The target is a response regulator receiver protein from Herpetosiphon.

Target sequence: MSTIVAYVPDLMFGVRVRDVLQQLGYQALVADSLAAAQQALAPDLALLIVDLRGETTATSALVKAAKALDPNLPVLAFGSHVDVERQKAAREAGCDKVVANSKFSSDLPGLIATLVRQPSAS

Starting antibody Fv, numbered sequentially along each chain: VH: QVQLVQSGAEVKKPGSSVKVSCKASGYTSEVYIDSWVRQAPGQGLEYLGYIMPVTGYINYNEKFKGRVTITADKSTSTAYMELSSLRSEDTAVYYCARFYYDRARGFYFAVWGQGTMVTVSS VL: DVVMTQSPLSLPVTLGQPASISCRSSQSLVSRNGDNVLNWFQQRPGQSPRRLIYKASNRDSGVPDRFSGSGSGTDFTLKISRVEAEDVGVYYCMQPLTAPYTFGQGTKLEIK

Every structure and change in binding described here comes from computation, not measurement.

Heavy-chain Val31 rests against Lys64 and Ala65 on a target helix. Is the Val31Ile mutant predicted to bind the target more strongly?

Result: No, it is predicted to bind far more weakly, and the starting design remains the current lead. No reliable pose emerges, but there may be too little room against the helix for isoleucine's extra carbon.

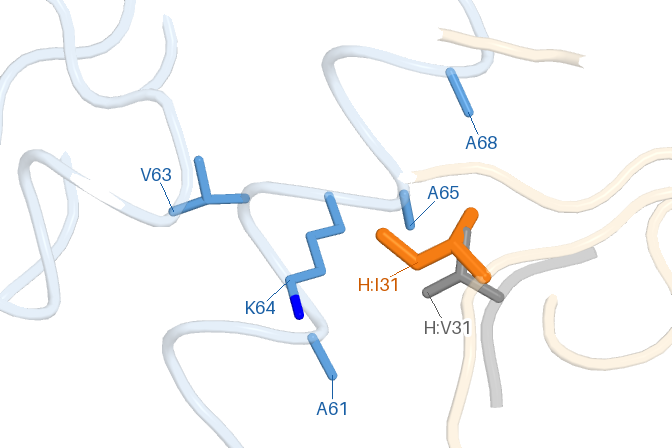
Heavy-chain Val31Ile is overlaid on the starting pose, with the old side chain gray, the new one orange, and target residues including Lys64 and Ala65 blue. Only one of the repeated predictions is pictured each time, with dashes for its possible hydrogen bonds; the text goes by what most predictions agree on, which may be fewer bonds.

Heavy-chain Thr55, in CDR-H2, touches target Gln38 and Leu41. True or false: Thr55Val makes the antibody a weaker predicted binder.

Result: True, modelled binding becomes much weaker, and the pose is uncertain. Valine has nearly threonine's shape but a methyl in place of its hydroxyl, which suggests that polarity matters here.

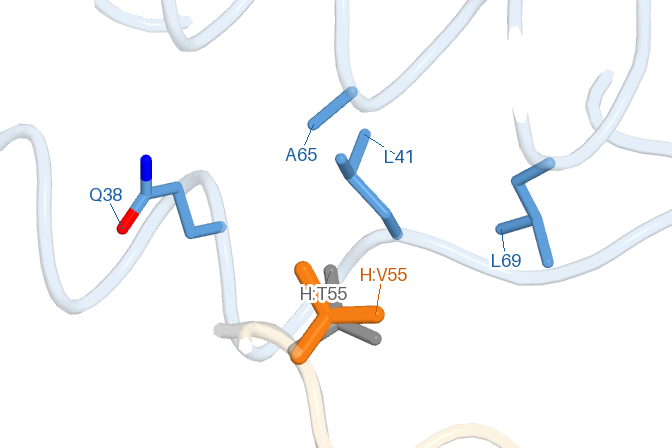
Heavy-chain Thr55Val is shown with target Gln38 and Leu41.

Heavy-chain Arg103, in CDR-H3, lies against target Glu92, Ala93 and Gly94, where a helix gives way to a loop. Would Arg103Asn hurt the antibody's predicted grip?

Result: No, it is expected to improve it, and this mutant becomes the current lead. The asparagine still touches target Ala93 and hydrogen bonds to the backbone of Glu92 and Ala93. Helix ends expose backbone groups, and a short amide probably meets these more readily than a long, flexible arginine.

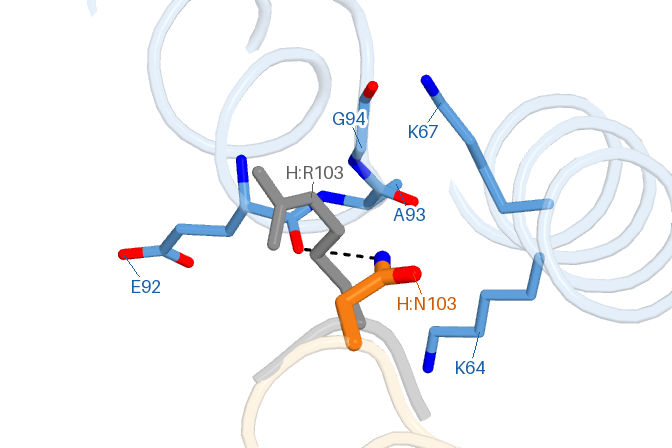
Heavy-chain Arg103Asn is shown with target Glu92, Ala93 and Gly94.

Heavy-chain Tyr57 covers target Ala42, Pro43 and Leu69, while light-chain Leu97 meets target Pro71. Is a mutant with Tyr57Trp and Leu97Tyr predicted to bind more strongly?

Result: No, computed binding is far weaker. The tryptophan keeps the same partners, the new tyrosine leaves target Pro71 to hydrogen bond with Asn72, and light-chain Arg32 gains a salt bridge to target Asp96. The pose also shifts, so the added bulk may spoil the overall fit despite these new bonds.

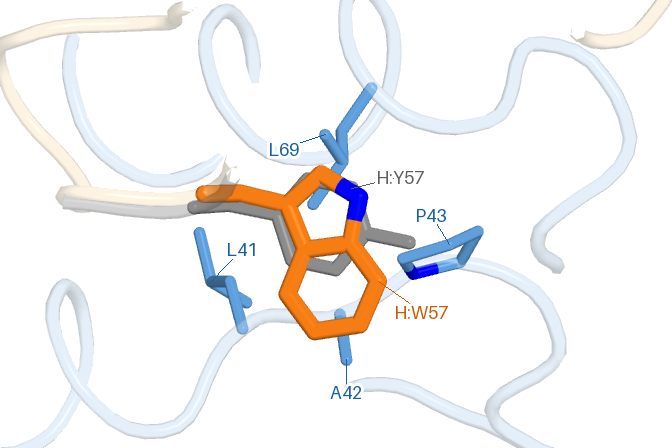
Heavy-chain Tyr57Trp is shown with target Ala42, Pro43 and Leu69.

Light-chain Arg32, in CDR-L1, lies against target Asn72 and Pro74, and its side chain hydrogen bonds to the target backbone at Asn72 and Leu115. True or false: Arg32Leu weakens predicted binding.

Result: True, and by a wide margin. Leucine still touches target Asn72 and keeps a bond to it through its own backbone, but the side-chain bonds and the Pro74 contact disappear. This site seems to need arginine's reach and polar tip.

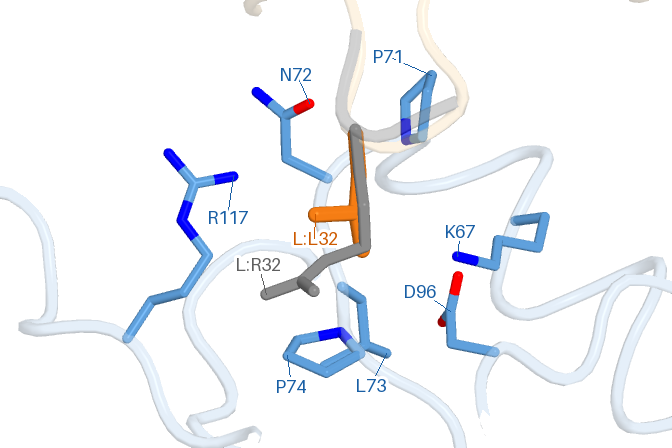
Light-chain Arg32Leu is shown with target Asn72, Pro74 and Asp96.

Heavy-chain Tyr57 sits on target Ala42, Pro43 and Leu69, and light-chain Ser31 only grazes target Pro71 and Asn72. Would Tyr57Thr with Ser31Asn hurt the modelled grip?

Result: Yes, it is predicted to weaken binding greatly, leaving no dependable pose. Losing the aromatic ring over a nonpolar patch is a plausible cause, though the two substitutions cannot be judged separately.

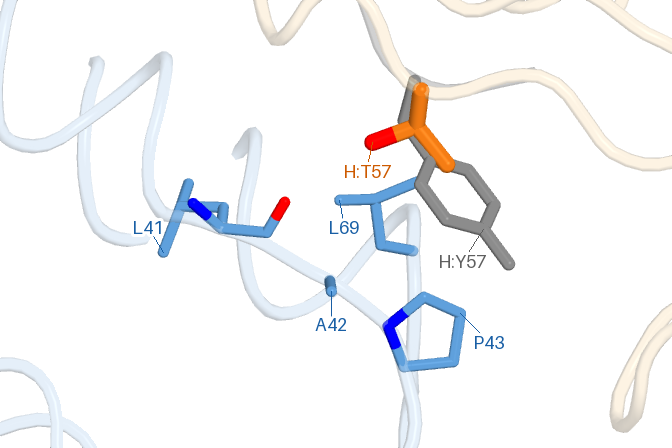
Heavy-chain Tyr57Thr is overlaid on the earlier pose beside target Ala42, Pro43 and Leu69.

In the current lead, which carries heavy-chain Asn103, heavy-chain Thr55 still touches target Gln38 and Leu41. Is Thr55Val predicted to strengthen binding in this setting?

Result: No, predicted binding is again far weaker, with no trustworthy pose. The improvement in CDR-H3 does not appear to make the hydroxyl dispensable.

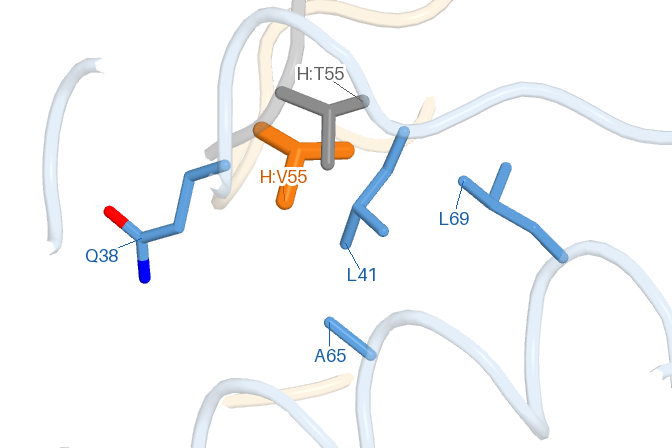
Heavy-chain Thr55Val is shown among target Gln38, Leu41, Ala65 and Leu69.

Heavy-chain Tyr50 contacts target Leu69, and heavy-chain Val54 just brushes target Gln38 and Ala65. True or false: Tyr50Trp with Val54Leu makes a weaker predicted binder.

Result: False, modelled binding becomes stronger, and both substitutions join the current lead. The tryptophan stays on target Leu69, while the leucine settles against Gln38 and Ala61. Heavy-chain Val31 also reaches target Ala61, although light-chain Arg32 now lies near another positive charge, target Lys67. Leucine's longer reach may fill a gap, but either substitution could be responsible.

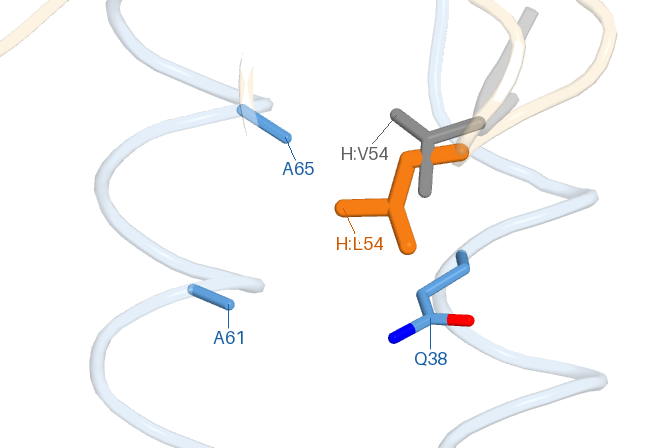
Heavy-chain Val54Leu is shown with target Gln38, Ala61 and Ala65.

Heavy-chain Val31 now touches target Ala61, Lys64 and Ala65, and heavy-chain Leu54 touches target Gln38 and Ala61. Would Val31Ile with Leu54Gln hurt the predicted grip?

Result: Yes, computed binding falls steeply. The isoleucine keeps only target Ala65, and the glutamine hardly reaches Gln38. Light-chain Arg32 is no longer close to target Lys67, but the lost packing probably outweighs any relief from repulsion.

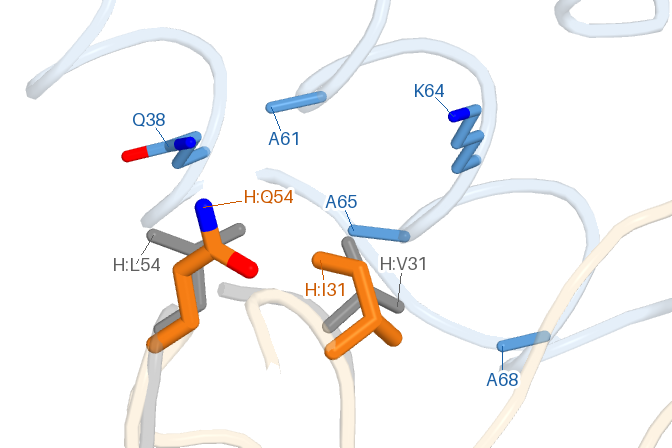
Heavy-chain Val31Ile and Leu54Gln are shown with target Gln38, Ala61, Lys64 and Ala65.

Heavy-chain Tyr57 covers target Ala42, Pro43 and Leu69, and heavy-chain Tyr101 lies along target Lys64, Lys67 and Ala68. Is a mutant with Tyr57Ile and Tyr101Glu predicted to bind more strongly?

Result: No, it is expected to bind much more weakly, and it cannot be placed with confidence. Glutamate might look like a good partner for two lysines, but their long hydrocarbon stems also suit an aromatic ring. Removing both rings likely costs too much contact surface.

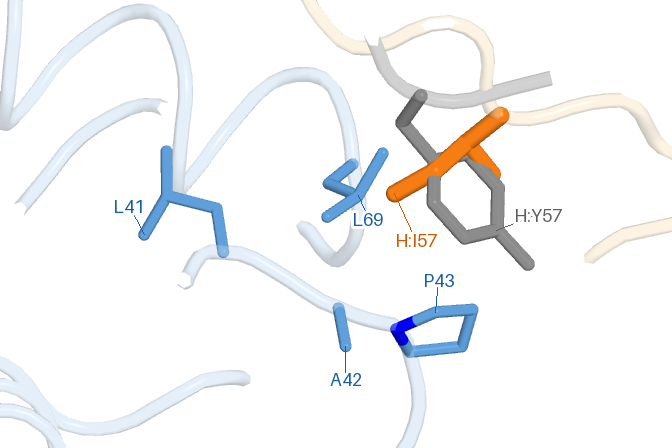
Heavy-chain Tyr57Ile is shown with target Ala42, Pro43 and Leu69.

Heavy-chain Thr55 meets target Gln38 and Leu41, while light-chain Arg32 contacts target Asn72 and forms a salt bridge with Asp96, close to Lys67. True or false: Thr55Phe with Arg32Asn weakens modelled binding.

Result: True, the predicted loss is large, and the pose is unresolved. Phenylalanine may be too bulky or nonpolar for the threonine's place, and neutral asparagine cannot form a salt bridge. Either could account for the loss.

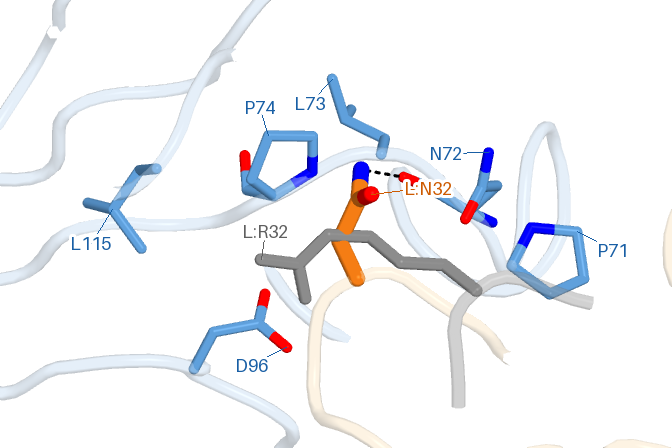
Light-chain Arg32Asn is shown with target Asn72, Pro74 and Asp96.

Heavy-chain Trp50 rests on target Leu69, whereas light-chain Pro96, in CDR-L3, makes no consistent contact with the target. Would Trp50Tyr with Pro96Thr hurt the predicted grip?

Result: No, it is expected to improve it, and the current lead takes both substitutions. The restored tyrosine touches target Leu69 as before, and the threonine finds no lasting partner on the target, so the contacts do not explain the gain. Replacing proline might let the loop settle differently, but that substitution is not tested alone.

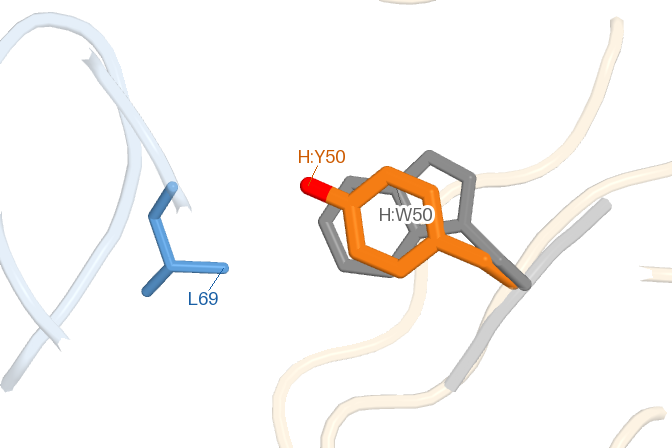
Heavy-chain Trp50Tyr is shown with target Leu69.

With heavy-chain Leu54 now beside it, heavy-chain Thr55 keeps its contacts with target Gln38 and Leu41. Is the Thr55Val mutant of this lead predicted to bind more strongly?

Result: No, it is predicted to bind more weakly, though the loss is smaller than before. Valine keeps target Gln38 but loses Leu41. The hydroxyl may help seat the loop, although no hydrogen bond from it to the target is evident.

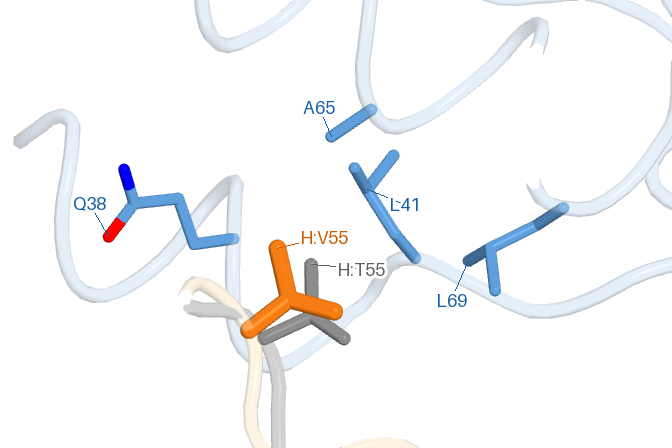
Heavy-chain Thr55Val is drawn beside target Gln38 and Leu41.

Heavy-chain Val31 fits against target Ala61, Lys64 and Ala65. Light-chain Arg32 now touches target Asn72, Pro74 and Ser120, pairs with Asp96, and hydrogen bonds to the backbone of Leu115 and Gln118. True or false: Val31Met with Arg32Asn makes a weaker predicted binder.

Result: True, computed binding becomes far weaker, with no convincing pose. Methionine may crowd the helix, and asparagine is probably too short to maintain arginine's network.

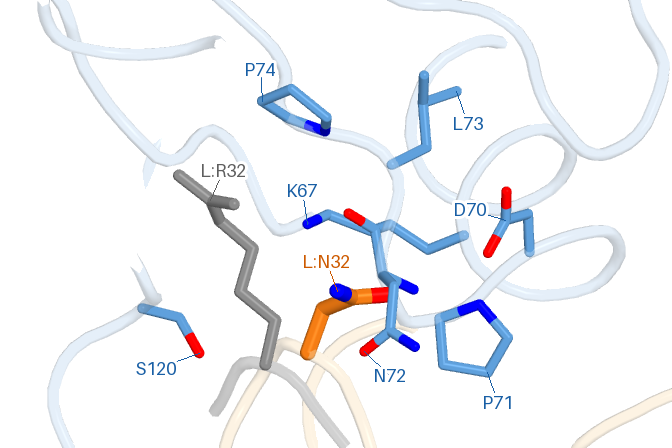
Light-chain Arg32Asn is overlaid on the earlier pose beside target Asn72, Pro74 and Ser120.

Heavy-chain Thr55 lies against target Gln38 and Leu41, and light-chain Tyr101 only skims target Ala68. Would Thr55Val with light-chain Tyr101Leu hurt the modelled grip?

Result: Yes, it is predicted to weaken binding, so the current lead stands. The valine again loses target Leu41, and the leucine makes no persistent target contact. Since Thr55Val is unfavorable alone, it may be enough to explain this result.

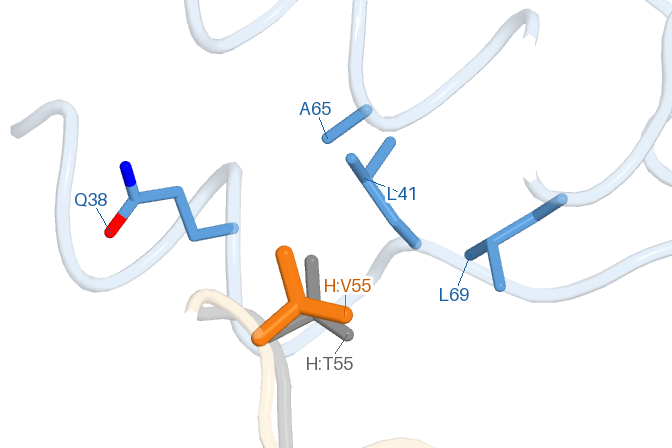
Heavy-chain Thr55Val is drawn with target Gln38, Leu41, Ala65 and Leu69.

The best design overall carries heavy-chain Val54Leu and Arg103Asn with light-chain Pro96Thr. It is predicted to bind far better than the start, with a confidently modelled interface.

Final sequence: VH: QVQLVQSGAEVKKPGSSVKVSCKASGYTSEVYIDSWVRQAPGQGLEYLGYIMPLTGYINYNEKFKGRVTITADKSTSTAYMELSSLRSEDTAVYYCARFYYDNARGFYFAVWGQGTMVTVSS VL: DVVMTQSPLSLPVTLGQPASISCRSSQSLVSRNGDNVLNWFQQRPGQSPRRLIYKASNRDSGVPDRFSGSGSGTDFTLKISRVEAEDVGVYYCMQTLTAPYTFGQGTKLEIK

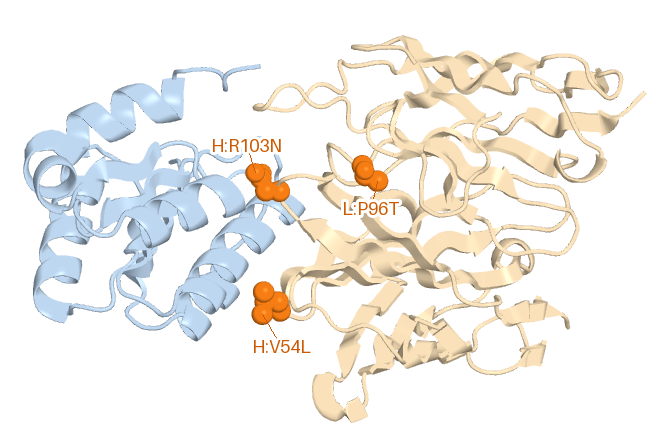
The whole final complex is shown with the target pale blue, the antibody pale orange, and side chains that differ from the start as orange spheres.

The predictions favor close packing along the target helix from Ala61 to Leu69. In the heavy chain, compact Val31 does this together with Tyr50, Met52, Tyr101 and Phe107, while Tyr57 extends the cover to target Ala42 and Pro43. Near target Gln38, the favored pairing is nonpolar heavy-chain Leu54 with small, polar Thr55. Light-chain Leu97 adds a nonpolar contact with target Pro71.

Around that core, the predictions favor polar side chains of suitable length: a short amide at heavy-chain 103 for the target backbone at Glu92, and a long, positive arginine at light-chain 32 for target Asp96 and the nearby backbone.

They argue against enlarging heavy-chain Val31, making heavy-chain Thr55 nonpolar, or replacing light-chain Arg32 with a shorter, neutral residue. Replacing heavy-chain Tyr57 or Tyr101, making heavy-chain Leu54 polar, or enlarging light-chain Leu97 also looks unfavorable, though that evidence comes only from paired substitutions.